User: The target is a bacterial four helix bundle protein.

Target sequence: MEKTLKLGDKEYRLHSSLFTIIDYRNVFSTELFSDIKKLEKTKIKKESDLSTAIDTIFRIIYILQRPFNKQSYNDFLMSLDFSILSNHSELENLTNTIGEMLGTFQKGDSPKHPSKSK

Starting binder: DNDDAVIFYAAKFKINITIAYIGIGRSKGNAELVREYIKSLRDRGRKFRKFLKEELGYTDEEIKEVMKDFEEDAKEVIEEFEKEQQ

Computed backbone of the complex, before any changes:
């Protein structure tokens, strides 16, 4: 799947496929869906929890845009304006875009009714 | 089918990430931003329940099962926010 995401005054082409999972592992030495699960369970109680949550969110954006711009992750982060984290409408658009792109990995795996059997 | 699975798992991710944004807004001391995310979370929860019922045919009991962890996580983070505002 491909989409476009605007963050501040910058626009990114995004791509999701099986390559995204492999590329994430090669770049970050962790597994994409393991890091997503950790983010989803994160309770922000201290500064290191905040840094970890922000890092994971931006790792996901980075890996989706990496097929089109191979800058380092650190250079990608340095290019961003942290005002993004205080802009509700940009975070909503980011969340909608990433959610749709990550959802494609569940294609063909229809959710089971808890009360239904085969 | 595939579109329903995509919508289902995308909606779960969006709810979980919105809960995380409440935590981020709390840590930055931005109470107004946190209130906006709480409104967004409620809207996403309402839309997801509607999807489960109308598109997937879930019963009210099945919807409660699916939403249980989200509601527990949301309650915890909102209560912590409210304590901080006292």
């Amino acid at each position: 799947m491909e989409k476009t995401l605007k963050l501040g005054d910058k626009e990114y082409r995004l791509h999701s496929s099986l390559f995204t999972i492999i590329d994430y592992r090669n770049v970050f030495s962790t597994e994409l869906f393991s890091d997503i699960k950790k983010l989803e369970k994160t309770k922000i109680k201290k500064e290191s929890d905040l840094s970890t949550a922000i890092d994971t969110i931006f790792r996901i954006i980075y890996i989706l845009q990496r097929p089109f711009n191979k800058q380092s992750y650190n250079d990608f982060l340095m290019s961003l304006d942290f005002s993004i984290l205080s802009n509700h409408s940009e975070l909503e658009n980011l969340t909608n875009t990433i959610g749709e792109m990550l959802g494609t990995f569940q294609k063909g795996d229809s959710p089971k009714h808890p009360s239904k059997s085969k | 089918d595939n579109d329903d699975a995509v919508i289902f798992y995308a909606a779960k991710f969006k709810i979980n990430i919105t809960i995380a944004y409440i935590g981020i807004g709390r840590s930055k001391g931005n109470a107004e931003l946190v209130r906006e995310y709480i409104k967004s979370l409620r809207d996403r929860g309402r839309k997801f329940r509607k999807f489960l019922k109308e598109e997937l045919g879930y019963t009210d009991e099945e919807i409660k099962e699916v939403m249980k962890d989200f509601e527990e996580d949301a309650k915890e983070v909102i209560e912590e926010f409210e304590k901080e505002q006292q």

Advisor: All structures and outcomes here are computed rather than measured, with each mutation's effect inferred from how a model rates the predicted interface.

User: The first round is Y37→F, in binder helix 2, where the tyrosine rests against target H88 and L91. What happens?

Advisor: Computed binding goes up sharply, and this variant becomes the incumbent. F37 keeps both contacts, and binder K28 now meets target L85. The ring appears to suit this site better without a hydroxyl, which is costly to bury unpaired.

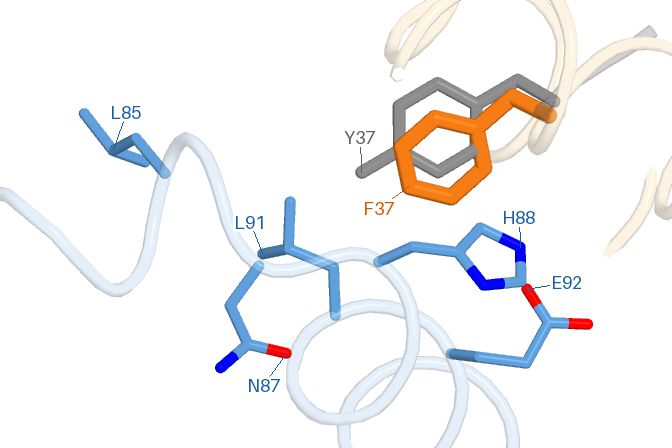
Y37→F near target H88 and L91, with the old side chain gray, the new one orange and target residues blue. These views use one predicted model apiece and draw its polar contacts as dashes; the discussion ignores those that don't recur across predictions.

User: What about K14→L + Y58→F? In helix 1, K14 touches target T95, N96 and G99 and forms a salt bridge with E100. Loop residue Y58 hydrogen-bonds to the backbone of target K112.

Advisor: The calculation disfavors the pair. L14 retains only target T95, while F58 lies against K112 and P114 without the hydrogen bond. Either lost polar interaction could be responsible.

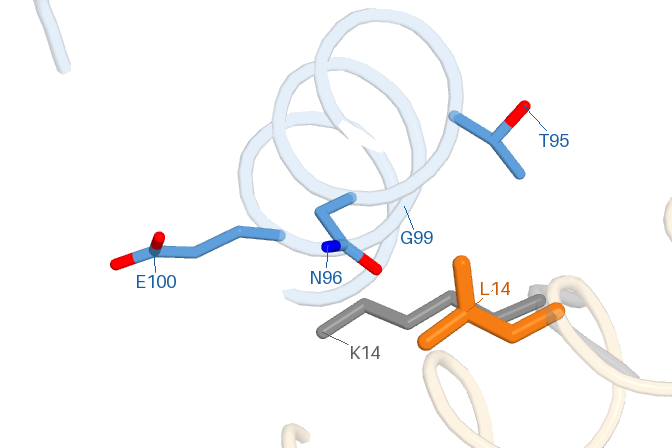
K14→L beside target T95, N96, G99 and E100.

User: R44, in helix 2, makes a salt bridge with target E92 and a hydrogen bond to N96. How does R44→E fare?

Advisor: Computed binding drops steeply, and the model cannot place the binder reliably. Glutamate probably turns attraction to target E92 into repulsion.

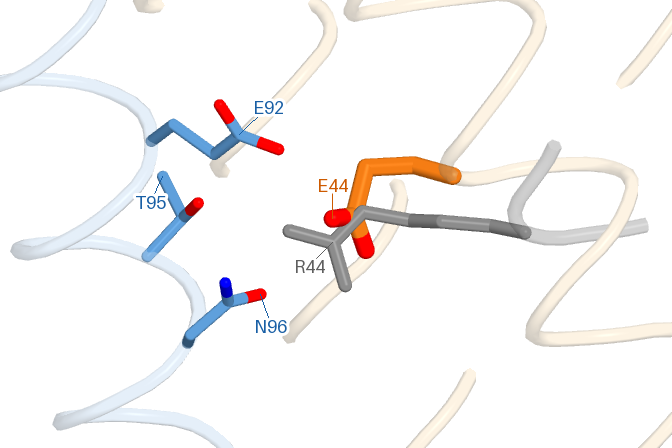
R44→E with target E92, T95 and N96.

User: And E36→K? This helix 2 glutamate leans on target H88 and hydrogen-bonds to it.

Advisor: Computed binding is essentially unchanged, so E36 stays. Lysine still touches target H88 without the hydrogen bond, suggesting that bond adds little.

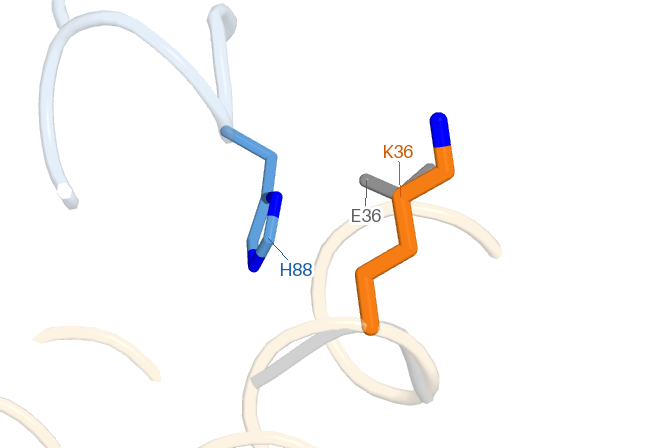
E36→K next to target H88.

User: A20, in helix 1, only grazes target I44. What does A20→L do?

Advisor: It is strongly favored by the calculation and joins F37 in the incumbent. Leucine reaches target L39, T42, I44 and A53, likely filling a largely hydrophobic space that alanine leaves open. Binder I24 also gains contact with target I44, and binder R26 hydrogen-bonds to that residue's backbone.

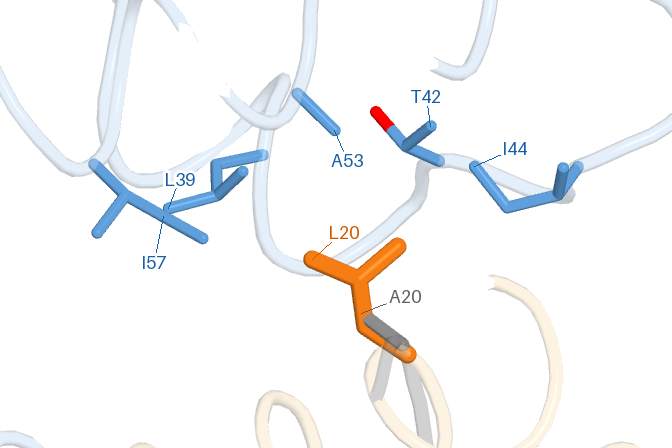
A20→L among target L39, T42, I44 and A53.

User: Next is F37→I. The ring currently contacts target H88, L91 and E92.

Advisor: Computed binding goes down. Isoleucine only brushes target H88 and L91, so its shorter, branched shape seems unable to cover the surface the ring does.

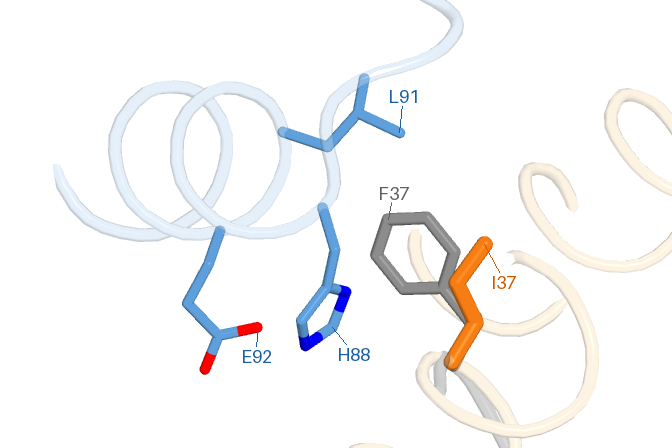
F37→I facing target H88, L91 and E92.

User: What if that same ring, against target H88, L91 and E92, regains its hydroxyl through F37→Y?

Advisor: The calculation heavily disfavors it. Tyrosine touches target H88 and L91, and binder S40 loses its hydrogen bond to target E92. As in the first round, the hydroxyl appears to fit poorly.

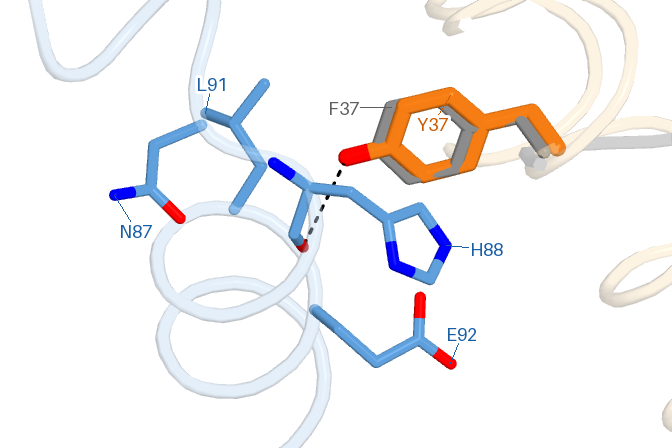
F37→Y with target N87, H88, L91 and E92.

User: Consider R44→K + V66→W. R44 bonds to target E92 and N96, while V66, in helix 3, has no consistent target contact.

Advisor: There is a large fall in computed binding, with no dependable placement of the binder. Lysine may lack arginine's reach and hydrogen-bonding geometry, or the bulky tryptophan may disturb the binder's fold. This round cannot separate the two.

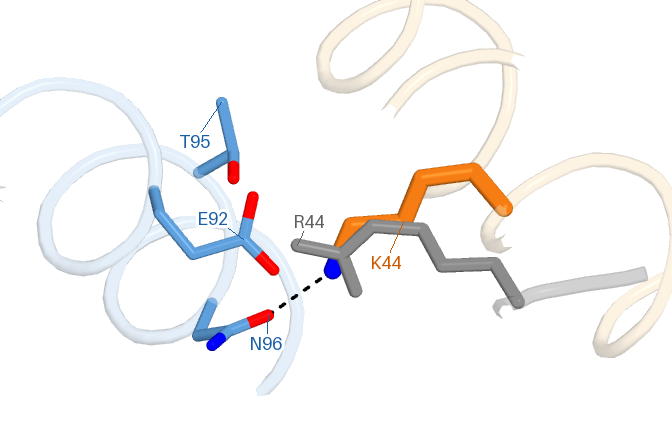
R44→K near target E92 and N96.

User: How about G23→A + F37→Y? G23, in helix 1, skims target I44, and F37 sits against target H88, L91 and E92.

Advisor: This pair is strongly disfavored, and the model finds no convincing complex. Tyrosine alone already carries a large penalty, so little can be concluded about alanine.

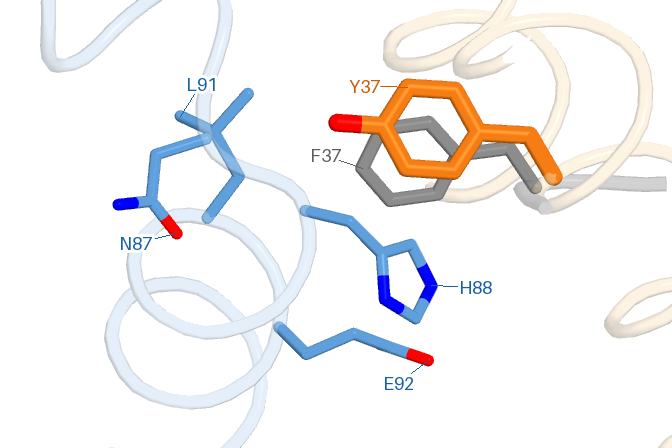
F37→Y overlaid on the incumbent's pose, near target H88, L91 and E92.

User: Now G23→A + S40→Q. G23 lightly touches target I44, and S40, in helix 2, hydrogen-bonds to target H88 and E92.

Advisor: Computed binding goes far down. A23 presses on target I44, which loses its contacts with binder I24 and R26. Q40 keeps the bond to target H88 but merely touches E92. Extra bulk at either position may crowd the interface.

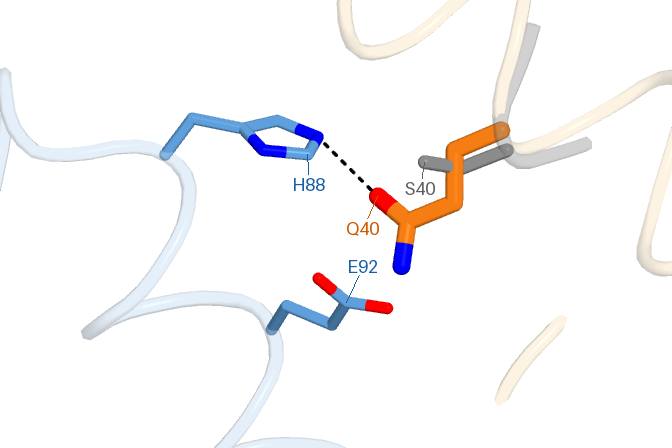
S40→Q beside target H88 and E92.

User: What comes of L33→I + E80→D? L33, in helix 2, lies against target S86 and H88. E80, in helix 3, forms a salt bridge with target K45.

Advisor: The calculation disfavors it by a wide margin and leaves the binder's position uncertain. Both mutations preserve chemistry, so altered branching or a shorter acid may be the cause, but there are no reliable contacts to tell.

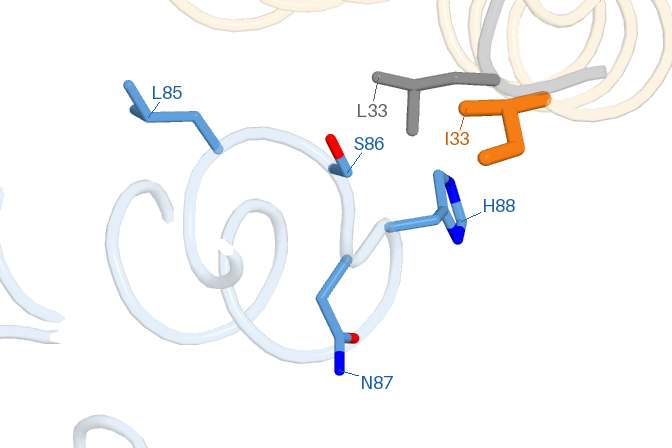
L33→I superimposed on the incumbent's pose, by target S86 and H88.

User: And D1→N + L33→M? D1, at the binder's tip, has no stable partner, while L33 contacts target S86 and H88.

Advisor: Computed binding declines. N1 grazes target S110, and M33 makes only faint contact with target L85, S86 and L91. Binder R26 and S40 each lose a hydrogen bond. Leucine may fit position 33 more snugly, though neither round there isolates it.

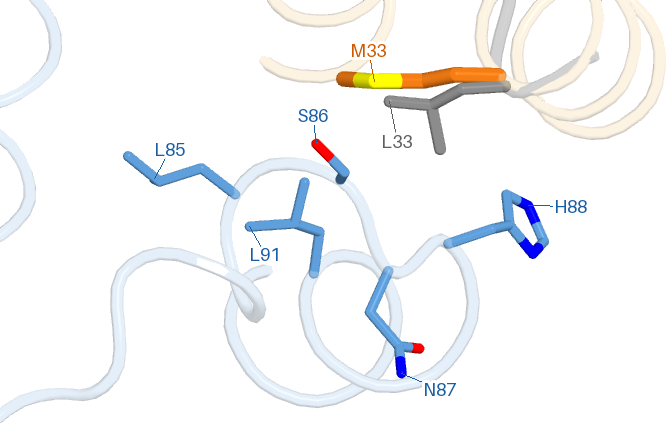
L33→M among target L85, S86, H88 and L91.

User: S40 hydrogen-bonds to target H88 and E92. Does S40→R change things?

Advisor: It is strongly disfavored, and no trustworthy arrangement emerges. Although arginine could in principle pair with target E92, the site probably needs a small side chain, consistent with the glutamine variant.

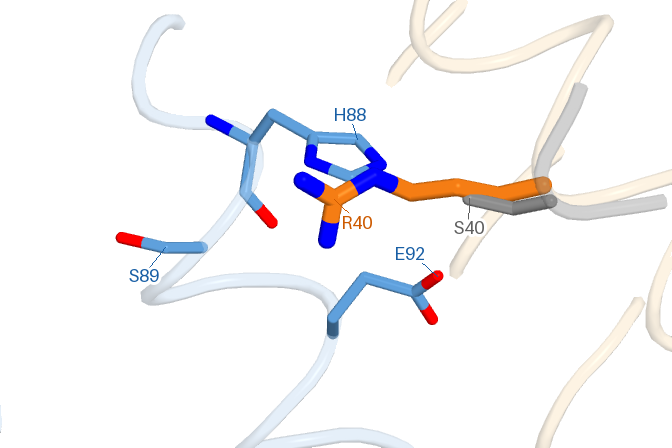
S40→R laid onto the incumbent's pose, near target H88, S89 and E92.

User: Take Y21→W + S27→F, both in helix 1. Y21 touches target L91 and hydrogen-bonds to T95, while S27 scarcely reaches target I44 and L50.

Advisor: Computed binding goes up, and both mutations enter the incumbent. W21 keeps tyrosine's interactions and adds target I57 and L85. F27 spreads over target I44, K45, K46, E47 and L50. Broader packing likely outweighs the contacts binder F37 and S40 lose with target E92, but neither mutation can take sole credit.

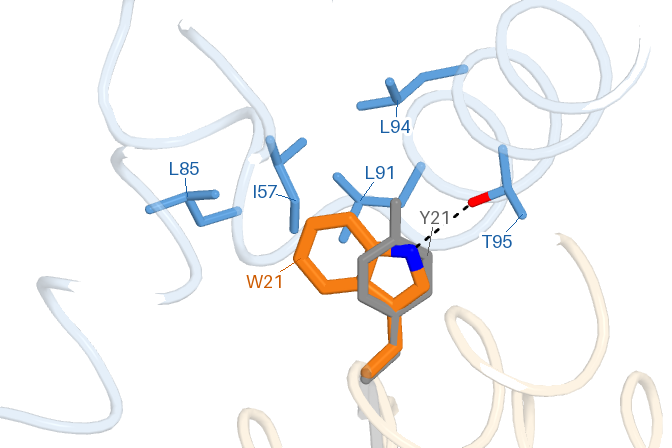
Y21→W surrounded by target I57, L85, L91 and T95.

User: What of K14→Q? The lysine meets target T95, N96 and G99 and pairs with E100.

Advisor: The calculation has no real preference, so K14 remains. Glutamine keeps the packing and bonds to the backbone of target N96, perhaps compensating for the missing salt bridge.

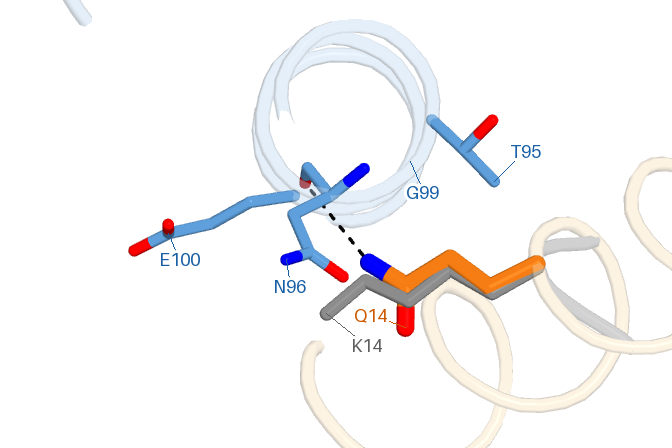
K14→Q alongside target T95, N96, G99 and E100.

User: Then K12→T + L56→P. K12, in helix 1, brushes target E40, and L56, in helix 2, brushes target P111 and H113.

Advisor: Computed binding falls sharply. The binder docks differently, with T12 against target T95 and P56 lacking any lasting contact. Proline may disrupt helix 2, although threonine could also contribute.

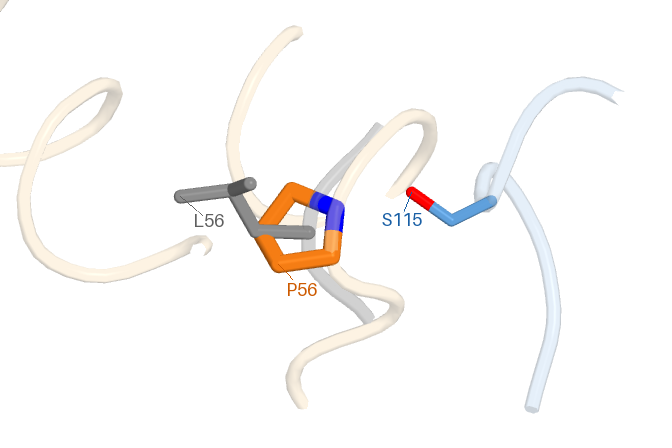
L56→P with target S115, the old binder overlaid on the new pose.

User: How does E36→S + E62→H do? E36 rests on target H88, and E62, in helix 3, on target P114.

Advisor: It is heavily disfavored. S36 still touches target H88 and adds a backbone hydrogen bond, but H62 disengages and binder W21 loses target L85. Since position 36 tolerates lysine, suspicion leans toward H62, without proof.

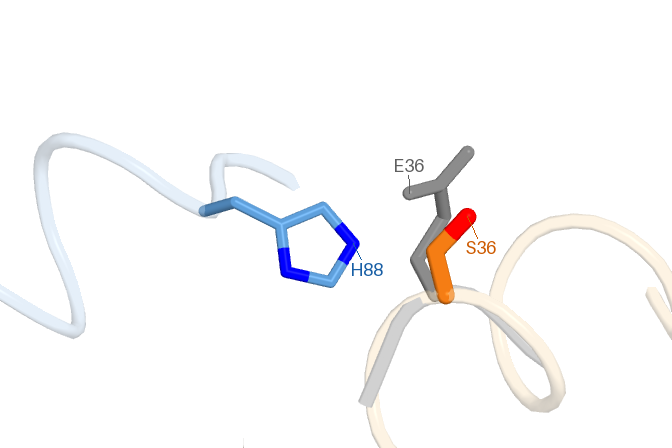
E36→S by target H88, the old binder superimposed on the new pose.

User: What about I17→L + F27→S? I17, in helix 1, contacts target L39 and T95. F27 covers target I44 through E47, plus L50.

Advisor: Computed binding holds about level, and the incumbent stands. L17 trades target L39 for I57, while S27 makes only glancing contact with I44 and L50. This hints that W21 matters more than F27, unless L17 offsets the loss of the ring.

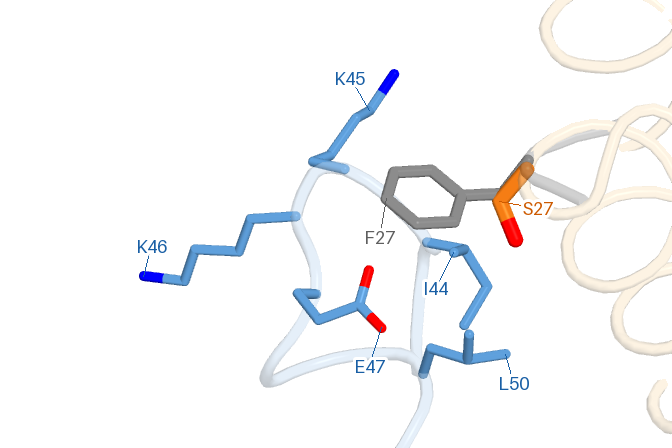
F27→S near target I44, K45, K46, E47 and L50.

User: And R44→V, replacing the arginine that bonds to target E92 and N96?

Advisor: Computed binding plunges. Valine makes no persistent target contact, the binder shifts, and binder K14 and R26 lose their polar links to the target. Arginine apparently helps hold the whole interface in register.

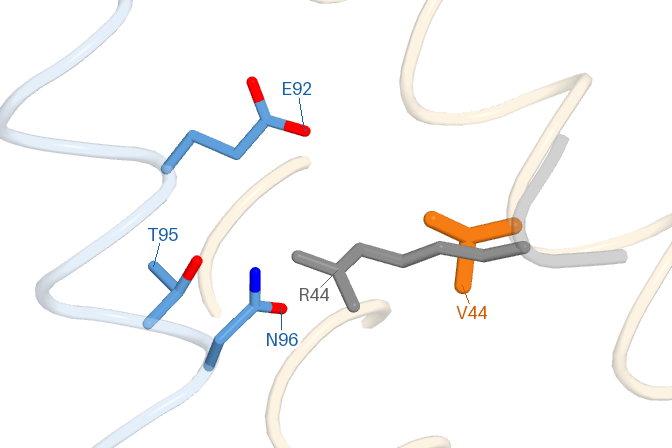
R44→V opposite target E92, T95 and N96.

User: Which design ranks highest overall?

Advisor: The one carrying A20→L + Y21→W + S27→F + Y37→F. Its computed binding is far above that of the start, and its interface is predicted with confidence.

Final binder: DNDDAVIFYAAKFKINITILWIGIGRFKGNAELVREFIKSLRDRGRKFRKFLKEELGYTDEEIKEVMKDFEEDAKEVIEEFEKEQQ

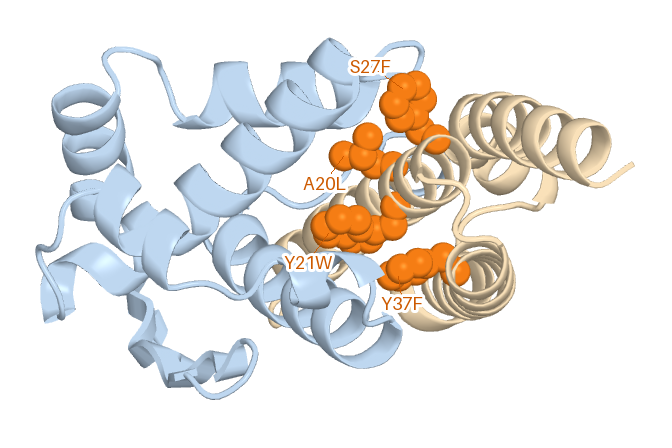
The final complex, with the target pale blue, the binder pale orange and side chains that differ from the start as orange spheres.

User: What does this target want from a binder?

Advisor: Along binder helix 1, the predictions favor substantial hydrophobic side chains. The clearest case is L20, against target L39, I44 and A53. Binder W21 and F27 are favored together, though F27 may be dispensable. Binder F13 adds packing on target I98 and L102, but is never varied.

On helix 2, the predictions favor phenylalanine at 37 against target H88 and L91, a small hydrogen-bonding serine at 40, and arginine at 44 to engage target E92 and N96. There is more freedom at binder position 14, which accepts lysine or glutamine, and at 36, which accepts glutamate or lysine. On helix 3, the acidic D73, E76 and E80 pair with target K43 and K45, though their individual worth is untested.

The predictions argue against tyrosine or isoleucine at 37, arginine at 40, and glutamate or valine at 44. Proline in helix 2, enlarging binder G23 and replacing binder L33 also look risky, but that evidence comes only from paired mutations.